Tuning a nanobody against ribosomal protein uL18

The starting design is a 125-residue nanobody that rests all three of its CDR loops against bacterial uL18, a protein of the large ribosomal subunit. Every structure and outcome here is computed, so "better" refers to a prediction and never to a measured affinity.

The target: MKSKPTTTNELRKRRHARVRATVKGTAERPRLAVFRSNRFISVQLIDDTVGKTIVASHGREFKGSQSVQARAVGSAIAKAAKAKGITAVVFDRGGYRYGGQVKVLADTAREGGLTF

The starting binder: QVQLVESGGGSVQAGGSLRLSCAASGTTSDVDAYGWFRQAPGKEREGVAALEWDGDRTYYADSVKGRFTVSLDNAKNTVYLQMNSLKPEDTALYYCAASDRVTDRLLNPEVYSYWGQGTQVTVSA

In silico complex, binder last:
């Protein structure tokens, strides 16, 4: 236990892979993890406490650009999550900037009823 | 790492205005959102206003809606808080913060990883 707190910026400096270390899902509030390749955008809903993917949606299942896929995947994961009784998630943008197709996916998931 | 430096605090009469600035530097491409928080003596730090890094979504505490406006100047990497119609109850140390999380809970200090040192705002009756 630290006896004296360090600044938030100093704490961030001690962590090399900070993003992956700070976003974790549970069964009640799973991690909505985004993955991108050159051609596709996909998501998984993950319970990190047991290392299990609860549901997934892959962009290859949908015709069109990654923007079209982002909307389709966002809608599909929201529907699948709700069928499992899940509405609250932890959004994990991974190493991708929050914007563009990642933001389209997040917005569509919100429209589908997910909160994060 | 992200560094945040607030400025623009000071003393003002009730009904007056102040504009706070927060200069962000470092790995700002990692930032998903910026927020303004305040802490009065003996009270917990509370969320005042926040916005997504591109300005798309903004968030305000009920106590400041209609009086405060948060904005971002992307060219300067500077976040602003325009405070109008100030009240003595607005007296507090104001902090700028940055988040690397995608969330709608942006008035909650727990989602922020980077914090400035704060700037004092004092509103006299």
């Amino acid at each position: 236990m630290k006896s004296k707190p360090t600044t938030t910026n100093e704490l961030r400096k001690r962590r090399h892979a900070r993003v992956r270390a700070t976003v974790k899902g549970t069964a009640e509030r799973p991690r909505l993890a985004v993955f991108r390749s050159n051609r596709f955008i996909s998501v998984q809903l993950i319970d990190d406490t047991v290392g299990k993917t609860i549901v997934a949606s892959h962009g290859r299942e949908f015709k069109g650009s990654q923007s079209v896929q982002a909307r389709a995947v966002g809608s599909a994961i929201a529907k699948a999550a709700k069928a499992k009784g899940i509405t609250a998630v932890v959004f994990d943008r991974g190493g991708y900037r929050y914007g563009g197709q990642v933001k389209v996916l997040a917005d569509t998931a919100r429209e589908g009823g997910l909160t994060f | 790492q992200v560094q945040l430096v607030e400025s623009g605090g000071g003393s003002v009469q009730a009904g007056g205005s102040l504009r706070l600035s927060c200069a962000a530097s470092g790995t700002t491409s990692d930032v998903d959102a910026y927020g303004w928080f305040r802490q009065a003596p003996g009270k917990e730090r509370e969320g005042v206003a926040a916005l997504e890094w591109d300005g798309d979504r903004t968030y305000y505490a009920d106590s400041v809606k209609g009086r405060f406006t948060v904005s971002l100047d992307n060219a300067k990497n500077t976040v602003y808080l325009q405070m109008n119609s100030l009240k003595p109850e607005d007296t507090a140390l104001y902090y700028c913060a940055a988040s690397d999380r995608v969330t709608d809970r942006l008035l909650n200090p727990e989602v922020y990883s980077y914090w400035g040192q704060g700037t004092q705002v004092t509103v006299s009756a």

Numbering runs sequentially along each chain, with no antibody scheme. The binder's CDR1 meets the target's Arg18, Arg93 and Arg97. CDR2 lies against Tyr98 and the helix bearing Lys103 and Arg110, while CDR3 reaches Phe91 and Phe116. Each mutant is built on the best design so far and compared with it.

We begin with glutamate in place of the binder's Arg57, in CDR2. This mutant is predicted to engage the target far less strongly than the starting design. Arg57 forms a salt bridge with the target's Asp107 and rests against Arg110, despite their shared charge. Glutamate might suit Arg110 but would face another acid in Asp107. The mutant has no reliable modelled pose, so that repulsion is only a guess.

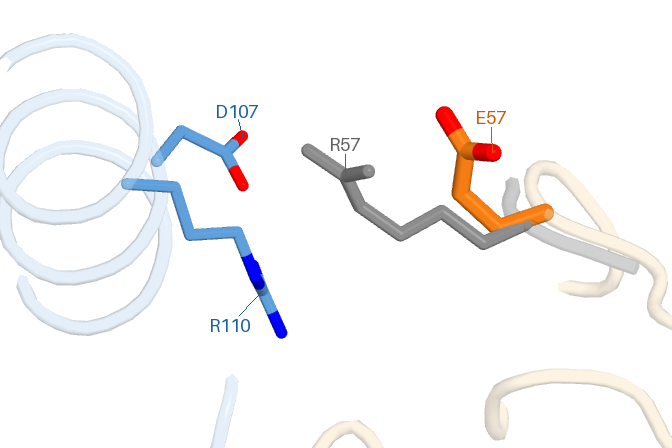
Glutamate in place of Arg57, overlaid on the earlier pose near Asp107 and Arg110, with the old side chain gray, the new one orange and target residues blue. Only one of the repeated predictions is pictured each time, with dashes for its possible hydrogen bonds; the description keeps to bonds found in a majority of the models.

The next mutant has serine in place of Arg57 and leucine in place of Asp100, in CDR3. It is expected to grip far less tightly, and again its position is uncertain. Serine cannot reach as arginine does, while Asp100 only grazes the target's Arg93. Losing Arg57 is the common thread with the previous mutant, though the paired swaps prevent a firm verdict.

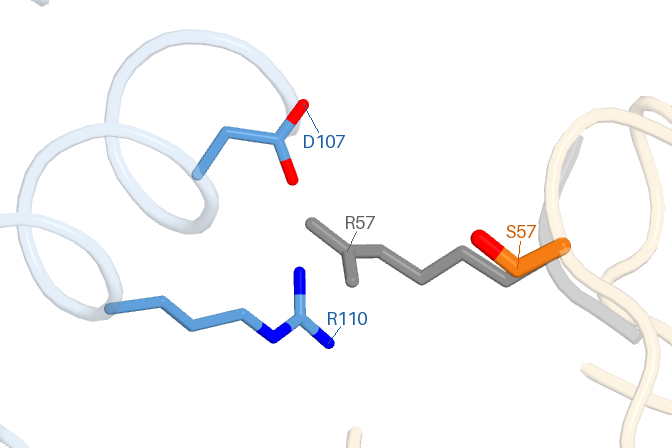
Serine in place of Arg57, overlaid on the earlier pose near the target's Asp107 and Arg110.

With valine in place of the binder's Glu52 and threonine in place of Tyr114, predicted affinity decreases sharply. Glu52, in CDR2, hydrogen-bonds to the target's Tyr98 and pairs with Lys103 and Arg110, none of which a valine side chain can do. Tyr114, in CDR3, has no lasting target contact but could support the loop. No dependable pose emerges, and either swap may be responsible.

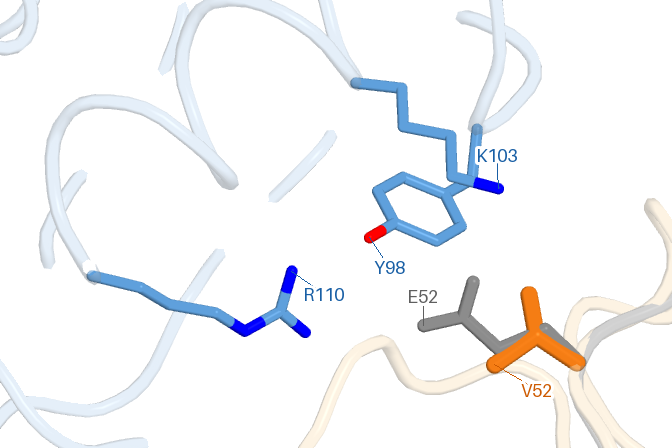
Valine in place of Glu52, overlaid on the earlier pose near the target's Tyr98, Lys103 and Arg110.

With threonine in place of Asp56 in CDR2 and serine in place of Thr103 in CDR3, predicted affinity goes up. Thr56 trades a salt bridge to the target's Lys103 for a hydrogen bond, and removes a negative charge near Asp107. Ser103 gives up threonine's hydrogen bond to the backbone of the target's Phe116, but the neighboring Asp104 gains a bond to that backbone and nestles against the residue. Neither swap can claim the credit alone, and both carry forward.

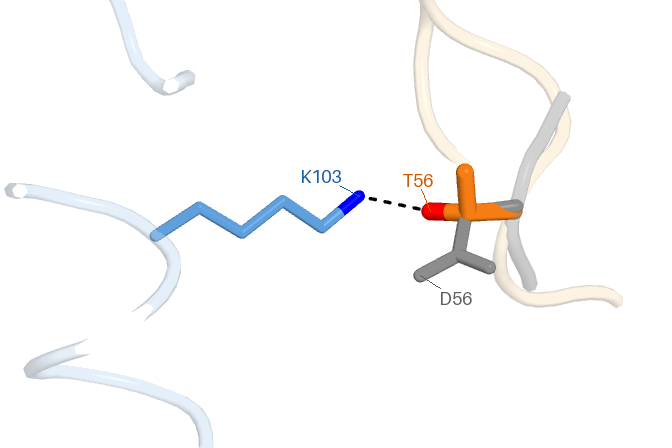
Threonine in place of Asp56, beside the target's Lys103.

Next comes alanine in place of the binder's Asp104, which reduces modelled binding. The backbone-to-backbone hydrogen bond with the target's Phe116 survives, but the other contacts there vanish, along with the salt bridge to Arg110. The binder's Glu52 and Arg57 also let go of Arg110, suggesting that this CDR3 acid helps organize the area.

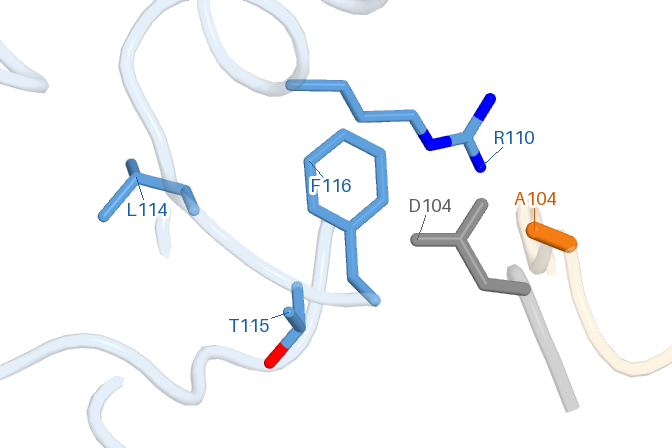
Alanine in place of Asp104, with the target's Arg110, Thr115 and Phe116.

With glutamate in place of Asp54, in CDR2, the predicted interface is plausibly less stable. The longer acid leaves its salt bridge with the target's Lys103 to lie against Gly99 and bond to the backbone of Gly100. Thr56 loses its hold on Lys103 too, so the likely cost is a less well-partnered lysine.

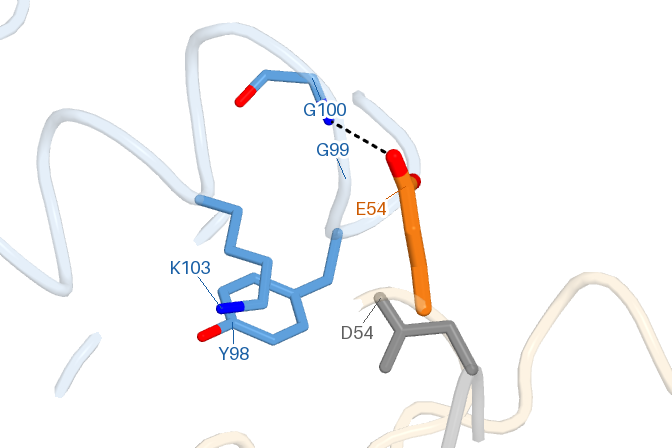
Glutamate in place of Asp54, with the target's Gly99, Gly100 and Lys103.

The mutant with alanine in place of Val102, in CDR3, is predicted to engage the target less strongly. Valine sits among the target's Phe91, Arg93, Tyr98 and Phe116, whereas alanine reaches only Phe91 and Tyr98. It probably leaves this largely aromatic pocket underfilled.

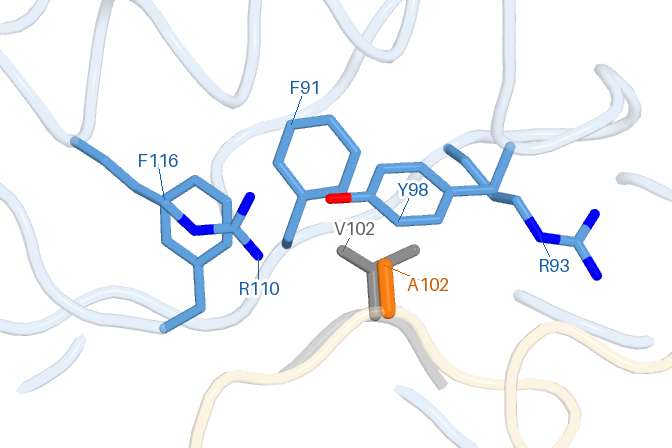
Alanine in place of Val102, among the target's Phe91, Arg93, Tyr98 and Phe116.

The form with glutamate in place of Asp54 and leucine in place of Asp100 is expected to grip less tightly. Leu100 only brushes the target's Arg18, Val19, Thr22 and Arg93, although the binder's Arg101 settles against Thr22 and Val23. Both Glu54 and Glu52 now lack a salt bridge to the target's Lys103, which may outweigh that new packing.

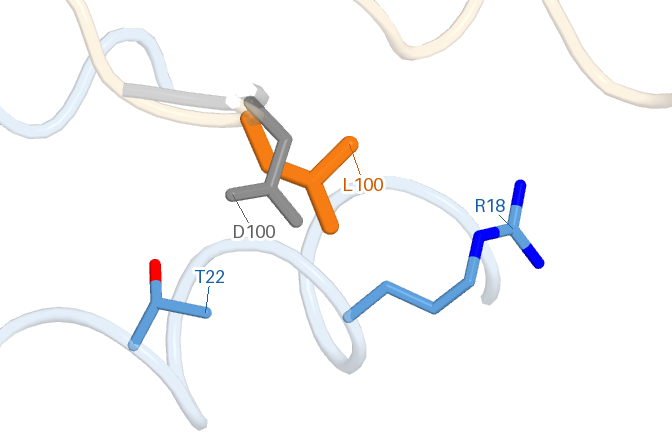
Leucine in place of Asp100, near the target's Arg18 and Thr22.

With glutamate in place of Asp54 and aspartate in place of Thr56, predicted affinity increases. Glu54 makes no lasting contact, but Asp56 takes over the salt bridge to the target's Lys103, and the binder's Trp53 shifts from Arg97 toward Gly99 and Lys103. Since Glu54 alone was a setback, Asp56 makes the difference in this setting, probably by giving the lysine a close acidic partner. This pair joins Ser103 in the best design so far.

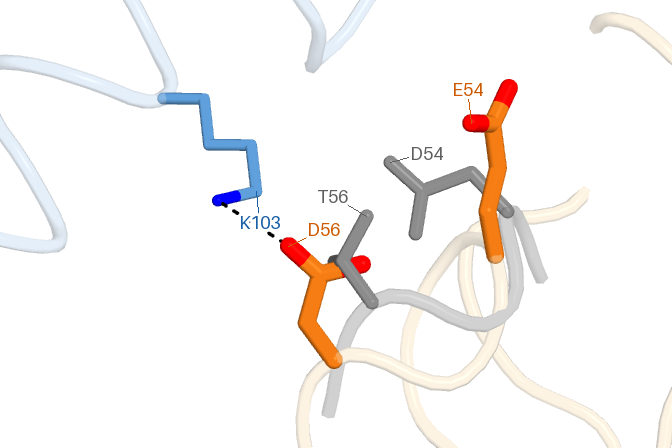
Aspartate in place of Thr56 and glutamate in place of Asp54, with the target's Lys103.

With glycine in place of Asp32, in CDR1, predicted affinity goes down steeply. Aspartate lies against the target's Arg93 and Tyr98 and forms a salt bridge with the arginine. Glycine keeps only a faint touch on Tyr98, so the lost charge pair is a likely cause, perhaps compounded by a floppier loop.

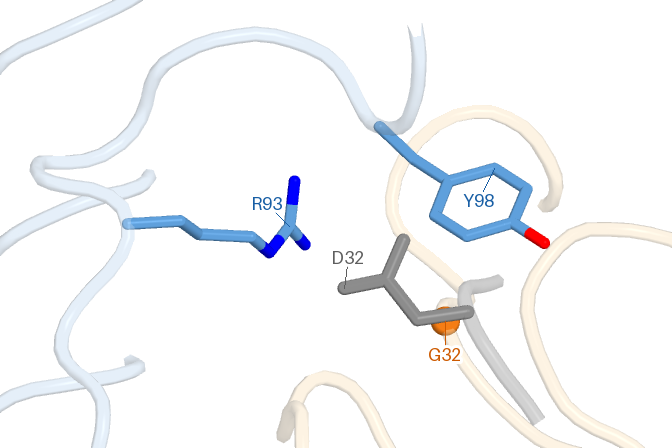
Glycine in place of Asp32, with the target's Arg93 and Tyr98.

Phenylalanine in place of the binder's Trp53, together with asparagine in place of Ser103, greatly reduces modelled binding. Tryptophan spreads across the target's Tyr98, Gly99 and Lys103, and a smaller ring may cover them poorly. Asparagine adds bulk where serine just skims Arg29, Arg110 and Phe116. Without a trustworthy pose, the two effects cannot be separated.

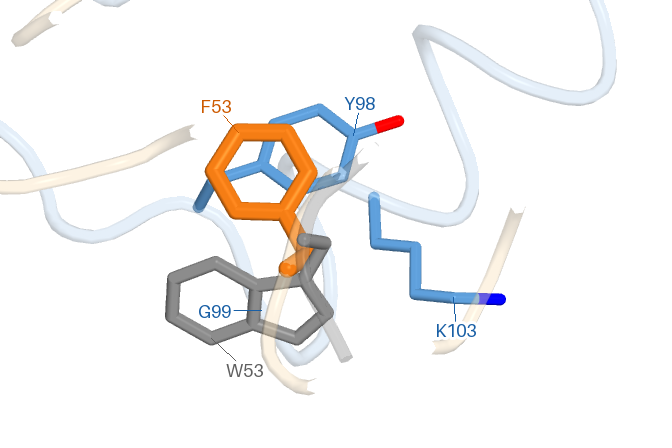
Phenylalanine in place of Trp53, with the target's Tyr98, Gly99 and Lys103.

After swapping in tryptophan in place of Val102 and asparagine in place of Arg105, both in CDR3, the predicted interface is plausibly far less stable. Tryptophan may be too big for valine's pocket among the target's Phe91, Tyr98 and Phe116. Asparagine removes a like charge beside Arg29, but also the long side chain that leans on it. The mutant cannot be placed reliably, so both explanations are tentative.

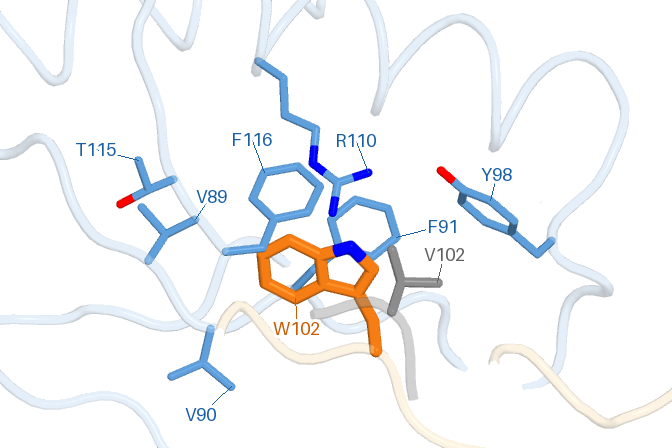
Tryptophan in place of Val102, overlaid on the earlier pose among the target's Phe91, Tyr98 and Phe116.

The mutant with proline in place of Asp30, in CDR1, is predicted to engage the target about as strongly as the best design so far. A backbone hydrogen bond to the target's Arg93 gives way to packing against Arg97, apparently an even trade. Asp30 stays.

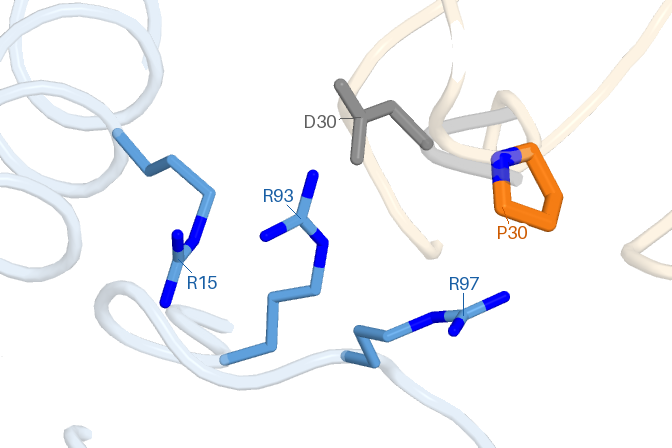
Proline in place of Asp30, with the target's Arg15, Arg93 and Arg97.

The form with leucine in place of Asp100, on its own, is expected to grip more tightly. It keeps the backbone hydrogen bond to the target's Arg93 and now rests against Arg18, whose long stem can suit a greasy side chain. The binder's Ser103 also bonds to the backbone of Phe116. Earlier mutants with this leucine fared worse, but they carried other swaps and had threonine at position 56, so context seems to matter. Leu100 carries forward.

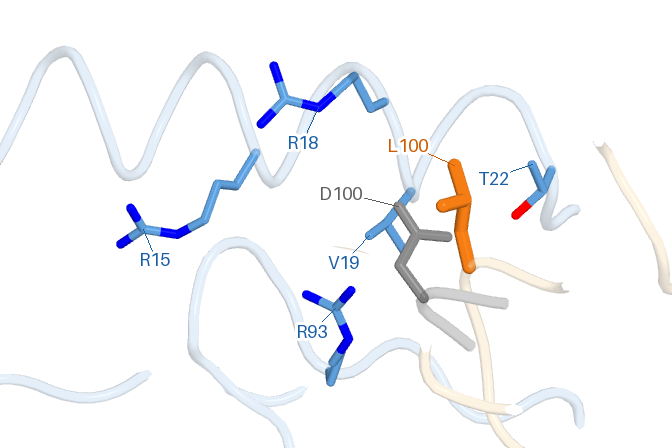
Leucine in place of Asp100, with the target's Arg18, Val19, Thr22 and Arg93.

With aspartate in place of Glu54 and threonine in place of Ser103, both starting residues, predicted affinity decreases sharply. Asp54 and Glu52 regain salt bridges to the target's Lys103, and Thr103 keeps the bond to Phe116. However, Trp53 slips from Gly99 and Lys103 back to Arg97, and Leu100 leaves Arg18. Extra salt bridges apparently do not make up for that packing, though the contacts hardly explain so large a drop.

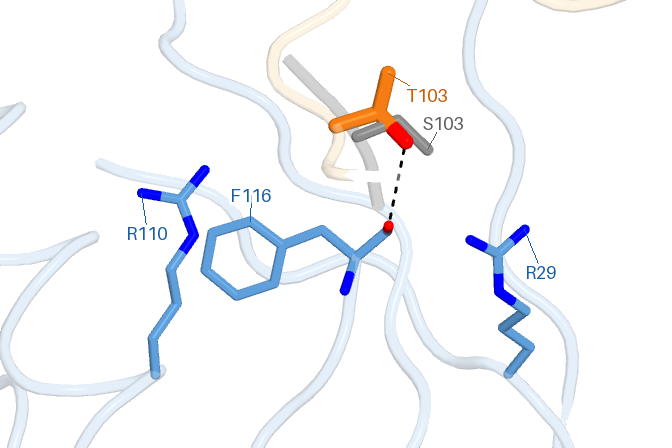
Threonine in place of Ser103, with the target's Arg29, Arg110 and Phe116.

With histidine in place of the binder's Asp32, predicted affinity goes down a long way. The ring lies against the target's Tyr98 but abandons Arg93, and a new salt bridge from Asp30 to Arg15 does not rescue it. Glycine and histidine both lose the pairing with Arg93, which points to a need for the acid.

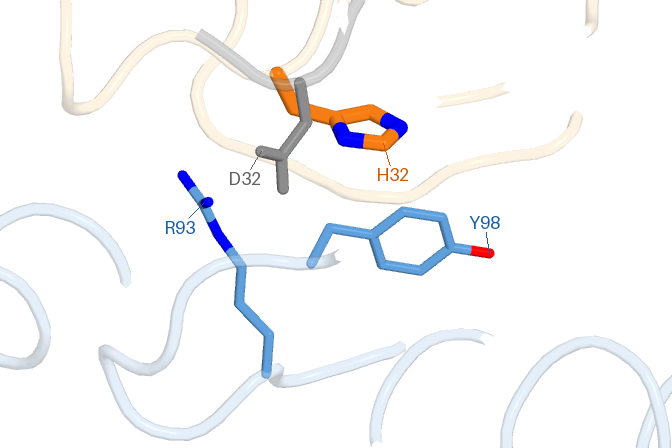
Histidine in place of Asp32, with the target's Arg93 and Tyr98.

The best design overall has glutamate in place of Asp54, leucine in place of Asp100 and serine in place of Thr103. It is predicted to bind far better than the start, with a confidently modelled interface.

Its sequence: QVQLVESGGGSVQAGGSLRLSCAASGTTSDVDAYGWFRQAPGKEREGVAALEWEGDRTYYADSVKGRFTVSLDNAKNTVYLQMNSLKPEDTALYYCAASLRVSDRLLNPEVYSYWGQGTQVTVSA

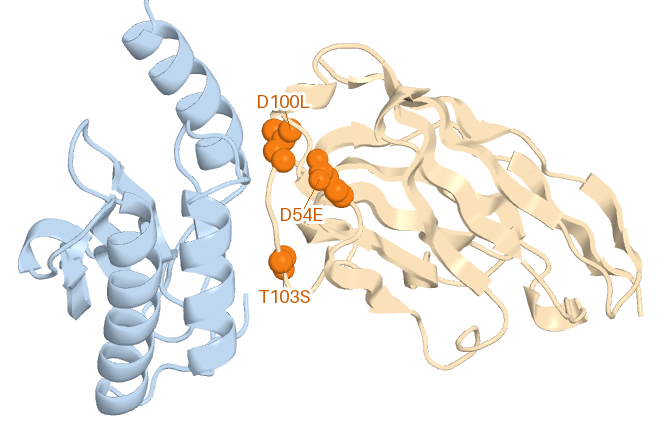
The final complex, with the target pale blue, the binder pale orange and the side chains that differ from the start as orange spheres.

For this target, the predictions favor well-placed acids combined with snug packing. The binder's Asp32 should face the target's Arg93, Asp104 should meet Arg110 and Phe116, and Asp56 should pair with Lys103 when position 54 is glutamate. Valine at 102 suits the aromatic pocket, and leucine at 100 helps where it can rest on Arg18. Arg57 is worth keeping, as are, on evidence from paired swaps only, Glu52, Trp53 and a small serine at 103. Position 30 tolerates proline. The things to avoid are stripping the acids from 32 or 104, shrinking and probably enlarging Val102, and assuming that a positively charged target rewards every extra negative charge or salt bridge.